Student: The target is a RidA family protein, and the binder is a minibinder of 64 residues. All structures and binding effects here come from computation; none is measured.
Target sequence: MERKPILDAKTIGPYSPAQKVGNFLFVSGQIGLNPTTGVLENKDIETETKQTLVNLLAILNSAGYDSGDVISTTVYLKDIGDFAAMNAVYASFFQQGNYPTRATVQVAALPKDARVEISAIAYRQHKR
Starting binder, the first parent sequence: SRAYRRELERAAEELIARYDALEGPSEEERRRARRFIYDVLRFFRSLGVSPEEAARTVAAILFP

In silico complex, binder last:
Amino acid sequence: MERKPILDAKTIGPYSPAQKVGNFLFVSGQIGLNPTTGVLENKDIETETKQTLVNLLAILNSAGYDSGDVISTTVYLKDIGDFAAMNAVYASFFQQGNYPTRATVQVAALPKDARVEISAIAYRQHKR
Amino acid sequence: SRAYRRELERAAEELIARYDALEGPSEEERRRARRFIYDVLRFFRSLGVSPEEAARTVAAILFP
């Protein structure tokens, strides 16, 4: 029975994967958990960043948004030395000329000992 | 390469067919799954990710 493909932003317990307010979508920080295994895809920072962005995309798509609608991100890194590798994957996720605003910061720790967490705000003026 | 793109397209078609074979999803869920499949594959194409890894990553989301 776990064959639903789309995450619903309204069904999570005391916090939501996303909240829609007018045309804005606020997406909770994602880490690189594989949804089937429940563990991080943490072979390296590139793999972990790919999974994080796929998880973010799943939430965006479930709400009717896509990566082109993202206007702002915050990237949390366990180690700022991972910036260049994270950034290369991140740049491939968005289209040049339409990058969201961004802050990238090093943090003391992330959930499940993740190396990267990414939160996002998306905006879509009218539904498609 | 052309071969690479064809393999990605084949992977997308297989994932779509597998998802469409499910009895539970609504028409809206089917449309969103299709869009999700193509969005992930576009992302992975820009990174040169193998079609097999791309399909596995999508499947982990769609068929947990």
């Amino acid at each position: 029975m776990e064959r639903k493909p789309i995450l619903d932003a309204k069904t999570i317990g005391p916090y939501s994967p996303a909240q829609k307010v007018g045309n804005f979508l606020f997406v909770s920080g994602q880490i690189g958990l594989n949804p089937t295994t429940g563990v991080l895809e943490n072979k390296d920072i590139e793999t972990e960043t790919k999974q994080t962005l796929v998880n973010l995309l799943a939430i965006l798509n479930s709400a009717g948004y896509d990566s082109g609608d993202v206007i702002s991100t915050t990237v949390y890194l366990k180690d700022i030395g991972d910036f260049a590798a994270m950034n290369a994957v991140y740049a491939s996720f968005f289209q040049q000329g339409n990058y969201p605003t961004r802050a990238t910061v090093q943090v003391a720790a992330l959930p499940k000992d993740a190396r990267v967490e990414i939160s996002a705000i998306a905006y879509r003026q009218h539904k498609r | 390469s052309r071969a690479y793109r064809r393999e990605l397209e084949r992977a997308a078609e297989e994932l779509i067919a597998r998802y469409d074979a499910l009895e539970g999803p609504s028409e809206e869920e089917r449309r969103r799954a299709r869009r999700f499949i193509y969005d992930v594959l576009r992302f992975f194409r820009s990174l040169g990710v193998s079609p097999e890894e791309a399909a596995r990553t999508v499947a982990a989301i769609l068929f947990p």
The first mutant is L22I/L62P. L22 sits in a loop of the binder and L62 near the end of its helix 3, and neither has a steady contact with the target. How would you classify the effect on predicted binding: increased, decreased or unchanged?

Tutor: Decreased, by prediction, so the parent sequence stays as it is. I22 still touches nothing on the target. P62 now rests against the target's P35, but the neighbouring binder residue I61 loses its contact with A58. Proline fits poorly within a helix, so L62P may disturb this end of helix 3, though the two edits aren't separated.

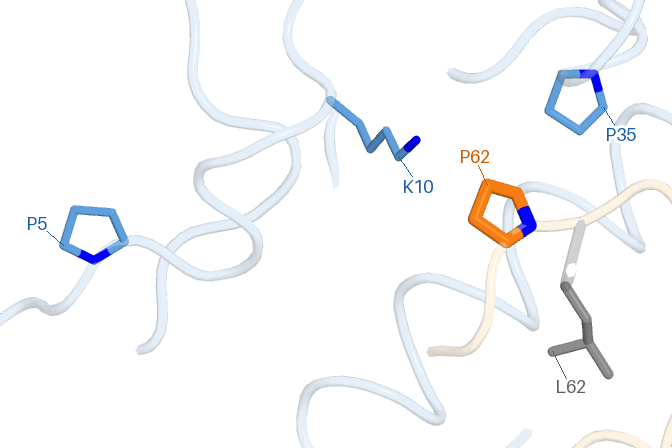
L62P on the binder, with the old side chain in gray, the new one in orange and target residues P5, K10 and P35 in blue. The close-ups each come from a single predicted structure, whose polar contacts are dashed; the discussion ignores those that don't recur across predictions.

Student: Next is R32H/F44E, both in helix 2. R32 hydrogen-bonds to the backbone of the target's S62, and F44 lies against K50 and V54. Would this mutant be a stronger or a weaker candidate?

Tutor: Stronger, it seems, and by a large predicted margin. Both edits carry forward into a new parent sequence. H32 hydrogen-bonds to the backbone of N61 and touches G64. E44 forms a salt bridge with K50, while the binder's E53 gives up its own. T57 also gains a hydrogen bond to K50. An acid facing a lysine is a sensible match, but the gain belongs to the pair, since neither edit is tested alone.

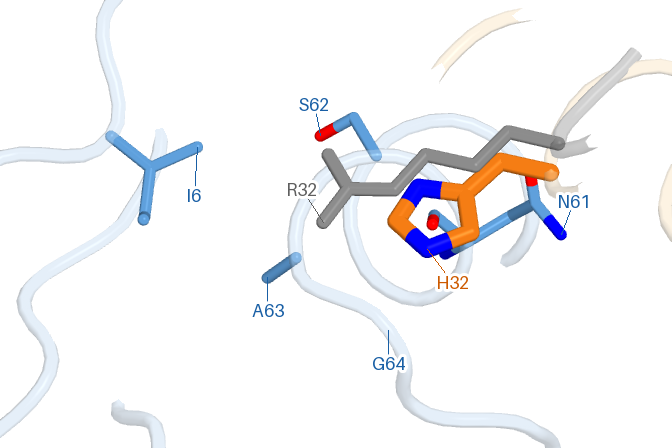
R32H on the binder, shown with target residues I6, N61, S62, A63 and G64.

Student: Now H32Y/F43Q, again in helix 2. H32 has the contacts you just described. F43 reaches K50, L53, V54, V89, S92 and F93 on the target. Is this mutant predicted to improve on the parent sequence?

Tutor: No, it's a large step backward in the predictions, and neither edit is kept. The binder settles in a different pose, with Y32 against V21 and F26 and Q43 hydrogen-bonding to the backbone of R102. Glutamine is polar and lacks an aromatic ring, so it probably can't replace F43 in that greasy contact. H32Y may contribute too.

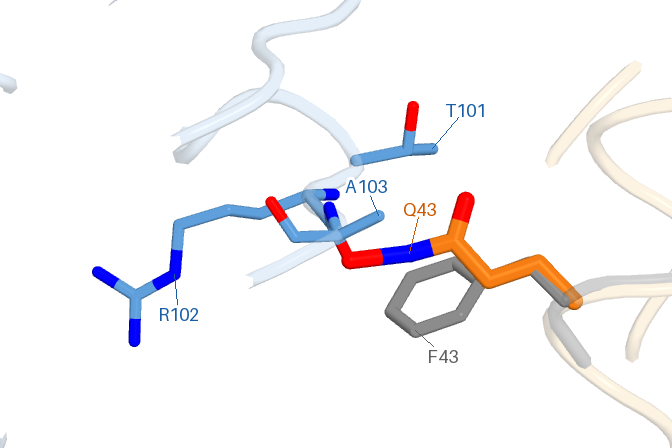
F43Q on the binder, with the old binder laid onto the new pose and target residues T101, R102 and A103 shown.

Student: T57E is a single edit in helix 3. T57 hydrogen-bonds to K50 and leans on V54. What happens to predicted binding: an increase, a decrease or no change?

Tutor: A decrease, so T57 remains in the parent sequence. E57 does form a salt bridge with K50, but its contact with V54 disappears. Nearby, A60 loses both its contact with P35 and its backbone hydrogen bond to T36, and I61 lets go of V54. K50 already has an acidic partner in E44, so a second one probably adds too little to repay those losses.

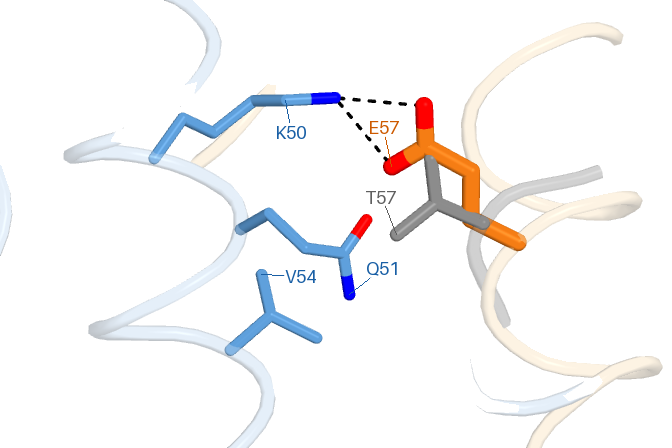
T57E on the binder, shown with target residues K50, Q51 and V54.

Student: Back to F43 in helix 2, this time as F43V. The old side chain has its six target neighbours, from K50 through F93. Does valine make a stronger or a weaker candidate?

Tutor: Weaker, it seems, and far weaker by prediction. The parent sequence keeps F43. The model can't place this mutant on the target with confidence, so there are no new contacts worth reading. Valine is still hydrophobic, but it is smaller and has no ring, which suggests that greasiness alone isn't enough here.

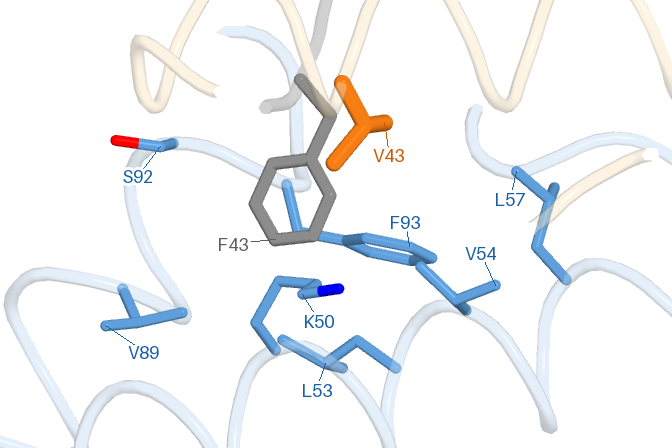
F43V on the binder, shown with target residues K50, L53, V54, L57, V89, S92 and F93.

Student: What about F43Y, which keeps the ring and adds a hydroxyl? Do the predictions call it an improvement on the parent sequence?

Tutor: No, roughly equal, so the parent sequence doesn't change. Y43 still touches K50, L53, V54, S92 and F93, and its side chain hydrogen-bonds to the backbone of V89. F36 gains a backbone hydrogen bond to N61, while T57 loses V54 and A60 loses P35. Keeping the aromatic ring is the likely reason that tyrosine holds up.

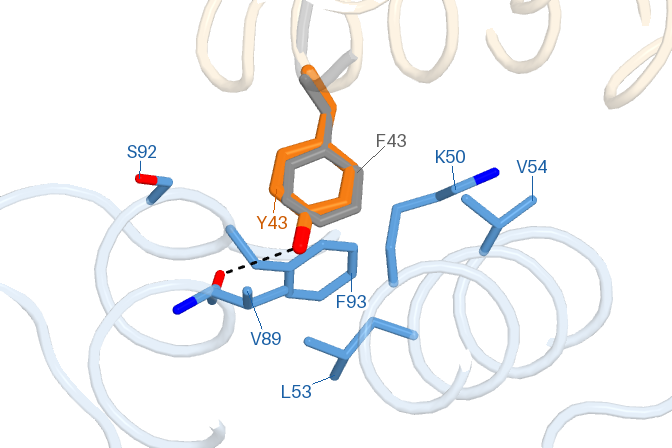
F43Y on the binder, shown with target residues K50, L53, V54, V89, S92 and F93.

Student: R35M/A60M joins helix 2 and helix 3. R35 forms a salt bridge with the target's D66. A60 touches P35 and makes a backbone hydrogen bond to T36. Is predicted binding increased, decreased or unchanged?

Tutor: Unchanged, more or less, and neither edit is adopted. M35 gives up the salt bridge and touches R128 instead. M60 spreads over N34, P35 and Q51 and keeps the backbone hydrogen bond to T36. T57 loses its hydrogen bond to K50, and D39 now sits near D66, acid beside acid. The longer side chain at 60 may offset the lost charge pair at 35, but the pair can't show that.

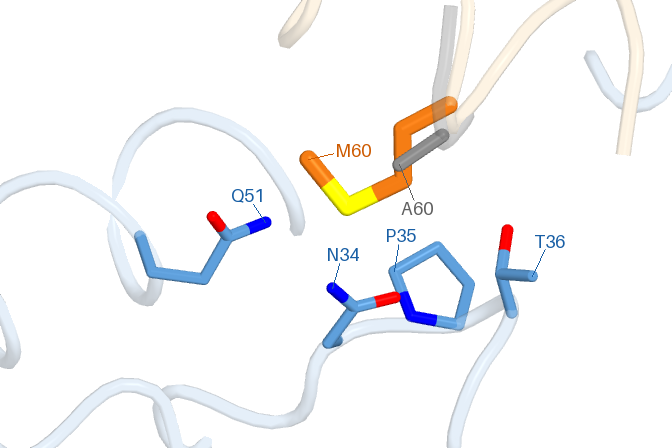
A60M on the binder, shown with target residues N34, P35, T36 and Q51.

Student: Then R35E alone, which reverses the charge facing D66. Would that be a stronger or a weaker candidate?

Tutor: Weaker, it seems, in the predictions, and R35 stays. The salt bridge with D66 is gone, and E35 has only a marginal contact with N61. A60 also loses its touch on P35. An acid here can't pair with an acidic target residue, which is the likely reason for the drop.

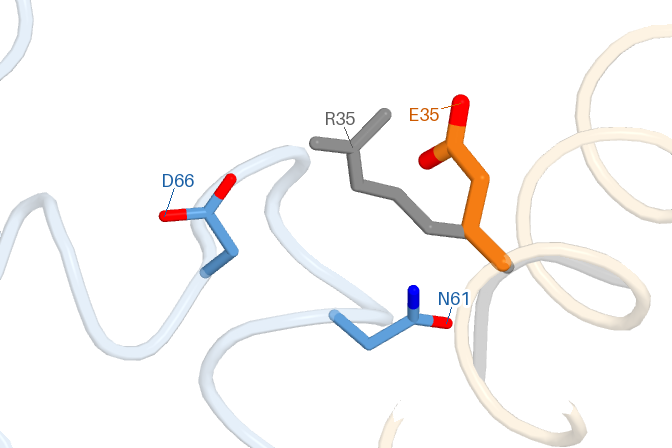
R35E on the binder, shown with target residues N61 and D66.

Student: D39E/T57V comes next. D39, in helix 2, only grazes L57 and D66. T57, in helix 3, has its hydrogen bond to K50 and its contact with V54. Is this mutant expected to beat the parent sequence?

Tutor: No, it's a large predicted step backward, and both edits are dropped. Oddly, E39 gains contacts: it touches L57 and D66 and hydrogen-bonds to N61 and to S67, including S67's backbone. V57 keeps V54 but loses the hydrogen bond to K50. E39 is also an acid close to the acidic D66, which may hurt, but the contacts don't really explain so large a fall, or say which edit matters more.

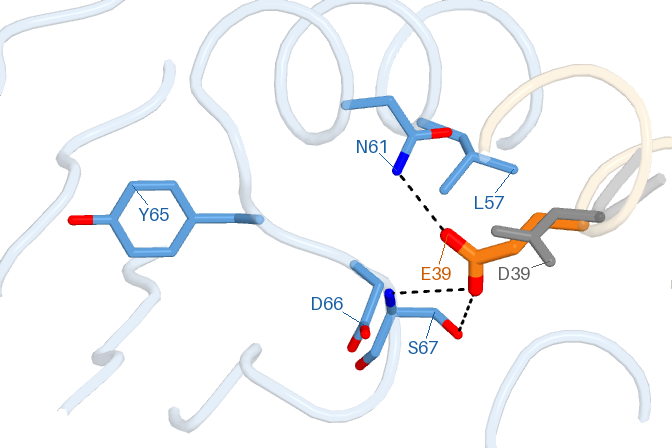
D39E on the binder, shown with target residues L57, N61, Y65, D66 and S67.

Student: H32R/F36R puts two arginines in helix 2. H32 hydrogen-bonds to the backbone of N61 and touches G64, and F36 covers L57, A58 and N61. How does predicted binding change?

Tutor: It's decreased, and sharply. The parent sequence keeps H32 and F36. No reliable placement on the target comes out, so neither arginine has contacts to interpret. A charged side chain is a poor substitute for phenylalanine against L57 and A58, so F36R is a plausible culprit, but this mutant can't isolate it.

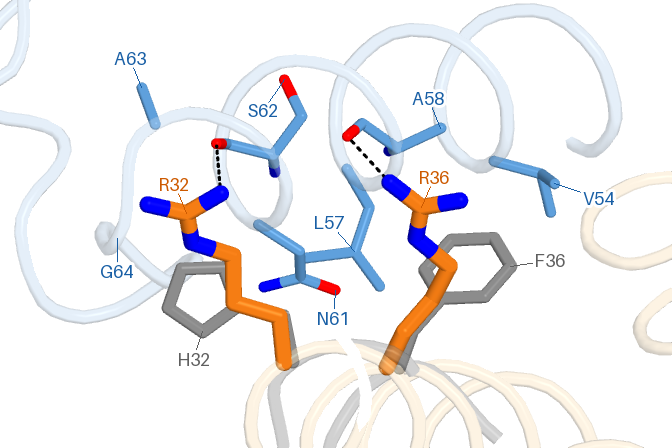
H32R and F36R on the binder, shown with target residues V54, L57, A58, N61, S62, A63 and G64.

Student: I61H is in helix 3, where I61 touches P35, V54 and A58. Does swapping a greasy side chain for histidine give a stronger or a weaker candidate?

Tutor: Stronger, it seems, by a clear predicted margin, and H61 joins the parent sequence. It keeps P35 and A58, gives up V54, and adds both contact and a hydrogen bond with N55. Histidine can hydrogen-bond and isoleucine's side chain can't, so the polar N55 probably favors the change.

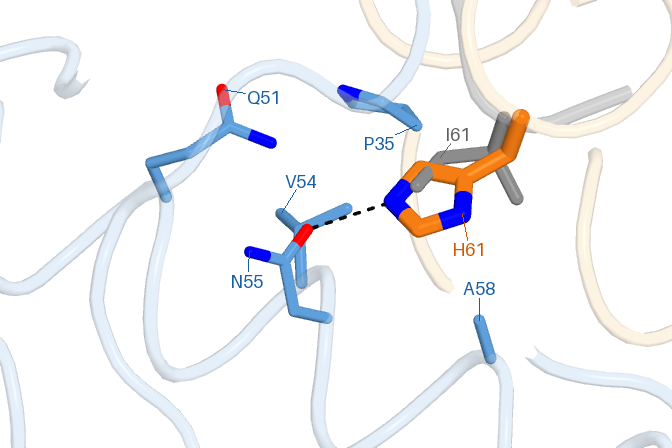
I61H on the binder, shown with target residues P35, Q51, V54, N55 and A58.

Student: S46A is at the edge of helix 2's contact with the target, where S46 makes only slight contact with S92. Is it predicted to be an improvement?

Tutor: No, roughly equal, so S46 is left in place. A46 has the same slight contact with S92. The side chain is small before and after and does little at the interface, which fits the flat result.

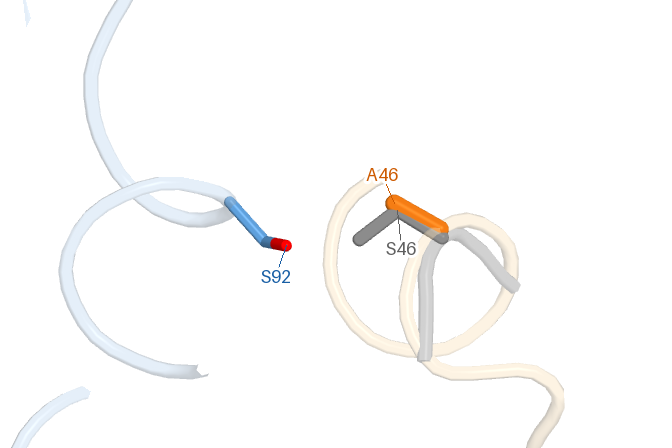
S46A on the binder, shown with target residue S92.

Student: F43A cuts the side chain at 43 down to a methyl group. F43 still has its six neighbours: K50, L53, V54, V89, S92 and F93. Increased, decreased or unchanged?

Tutor: Decreased, and by a lot in the predictions, so F43 stays. A43 touches only F93. L47 picks up S92 and R35 picks up N61, but R35 also comes near R124, a like charge, and D39 loses L57. Alanine is probably too small to fill the space the ring occupied.

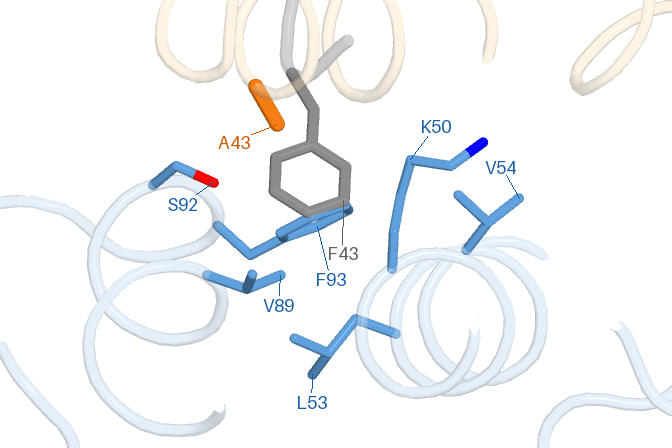
F43A on the binder, shown with target residues K50, L53, V54, V89, S92 and F93.

Student: V40A also shrinks a side chain in helix 2. V40 rests on the target's V54. Would alanine make a stronger or a weaker candidate?

Tutor: Stronger, it seems, by a clear predicted margin, and A40 enters the parent sequence. The contact with V54 is lost, and A40 makes only a faint one with L57. Those contacts don't explain a gain. Perhaps a smaller side chain suits the space here, but that is a guess from size alone.

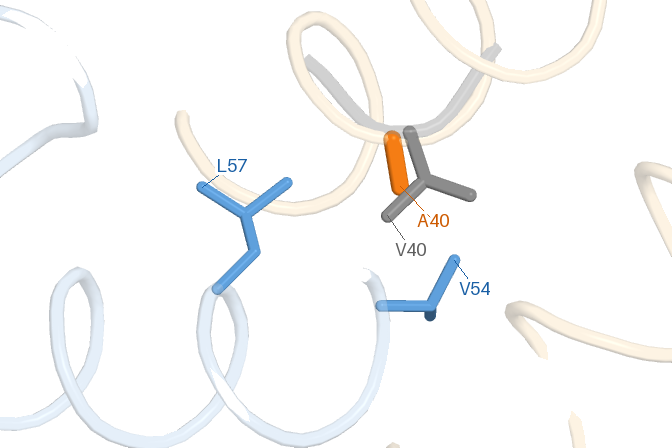
V40A on the binder, shown with target residues V54 and L57.

Student: D39I removes an acid from helix 2. D39 touches L57 and sits near D66, a like charge. Do the predictions see an improvement on the parent sequence?

Tutor: No, a large step backward, and D39 is retained. I39 still touches L57 and no longer sets an acid near D66, so one might expect relief. Instead, H32 loses its contact with S62 and its hydrogen bond to that residue's backbone. That loss may be part of the cause, but the contacts leave much of the drop unexplained.

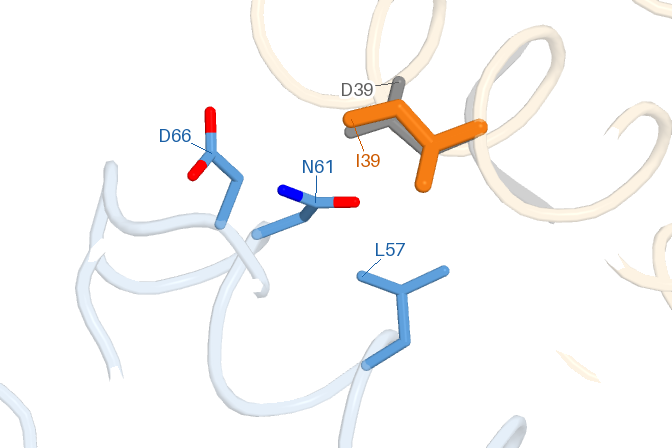
D39I on the binder, shown with target residues L57, N61 and D66.

Student: L47D is near the end of helix 2, where L47 touches K50 and V89. Could an acid near K50 raise predicted binding, or does it lower it or leave it unchanged?

Tutor: It's decreased, by a large margin, so L47 stays. D47 still touches K50, but no salt bridge appears, and the contact with V89 is gone. A charged side chain is a poor match for the hydrophobic V89, which probably outweighs any attraction to the lysine.

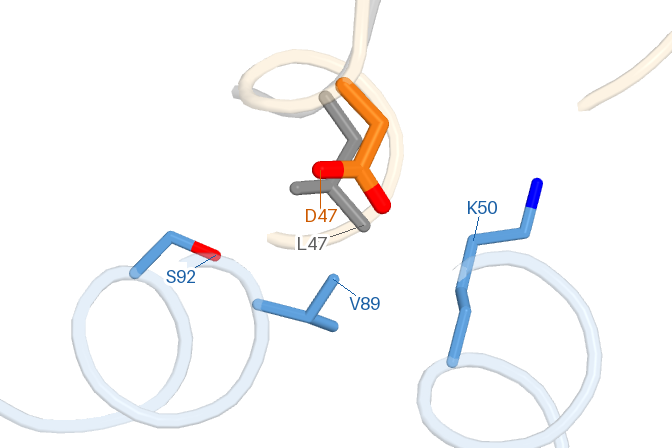
L47D on the binder, shown with target residues K50, V89 and S92.

Student: F36W trades one aromatic for a larger one in helix 2. F36 now covers V54, L57, A58 and N61. Stronger or weaker?

Tutor: Weaker, it seems, and far weaker by prediction, so the parent sequence keeps F36. W36 touches the same four residues, yet H32 loses its hydrogen bond to the backbone of N61 and F43 loses V89. Tryptophan's extra bulk may push the neighbouring contacts out of place.

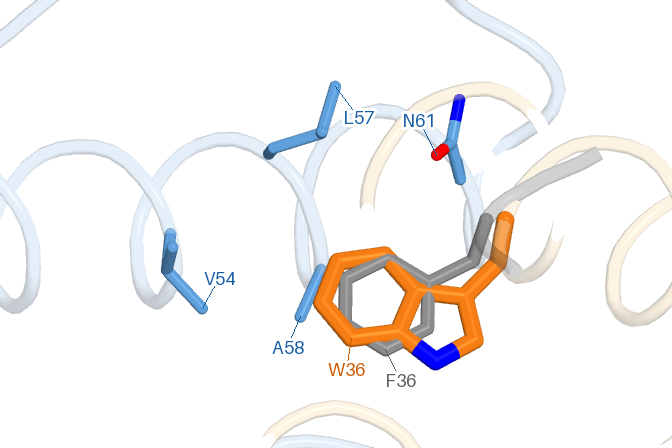
F36W on the binder, shown with target residues V54, L57, A58 and N61.

Student: E29L/A60K pairs helix 2 with helix 3. E29 sits near the target's D8, acid beside acid, and A60 touches P35. Is this mutant predicted to be better than the parent sequence?

Tutor: No, a large step backward, and neither edit is kept. L29 has no steady contact with the target. K60 touches N34 and P35 and forms a salt bridge with E41. On paper that removes a like charge and adds an opposite pair, so the contacts don't explain the result, and the two edits can't be told apart.

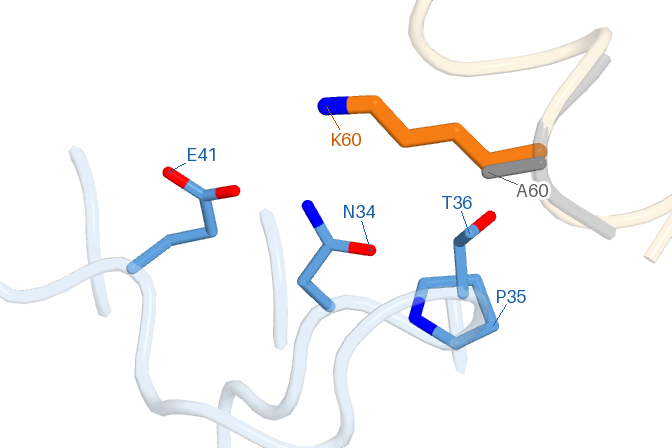
A60K on the binder, shown with target residues N34, P35, T36 and E41.

Student: Which sequence stands as the overall best?

Tutor: The V40A mutant, which carries R32H, F44E, I61H and V40A together. It is predicted to be far better than the starting binder.
Final binder: SRAYRRELERAAEELIARYDALEGPSEEERRHARRFIYDALRFERSLGVSPEEAARTVAAHLFP

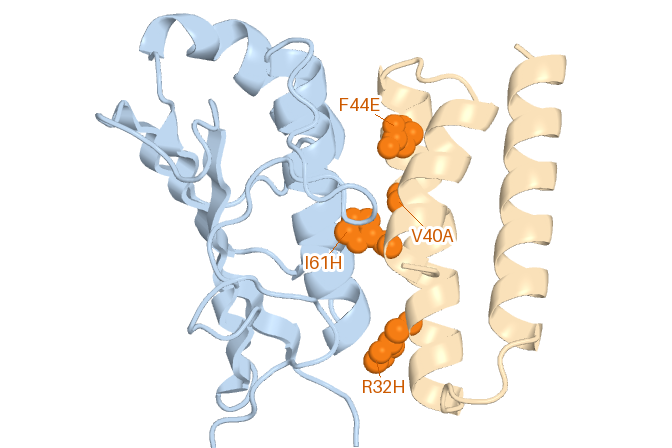
The whole final complex, with the target in pale blue, the binder in pale orange and the side chains that differ from the start as orange spheres.

Student: So what does this target want from a binder?

Tutor: The predictions favor a helix that lays aromatic and greasy side chains on the target's own helices. Position 43 matters most clearly: it needs an aromatic ring, with phenylalanine and tyrosine about equal, while valine and alanine fall far behind. At 36, keep phenylalanine, since tryptophan does much worse and arginine fails as part of a pair. At 47, keep leucine beside V89 and avoid aspartate.

Around that core, charge and polarity should match the target. An acid at 44 suits K50 and histidine at 32 suits the N61 and S62 backbone, though those two edits arrive together and share the credit. Position 35 favors arginine facing D66 over glutamate; methionine is tolerated there alongside A60M. Histidine at 61 suits N55.

Some positions call for restraint. Alanine is favored over valine at 40, and serine and alanine are equivalent at 46. Threonine at 57 is better than glutamate. Aspartate at 39 is best left alone, even though its contacts don't show why: isoleucine does far worse, and so does glutamate when paired with T57V. At 60, alanine is the safe choice, because methionine is neutral and lysine poor only in pairs. Proline at 62 is also best avoided, with the same doubt. The broader lesson is that a new salt bridge or extra contact doesn't guarantee a better prediction if the surrounding fit suffers.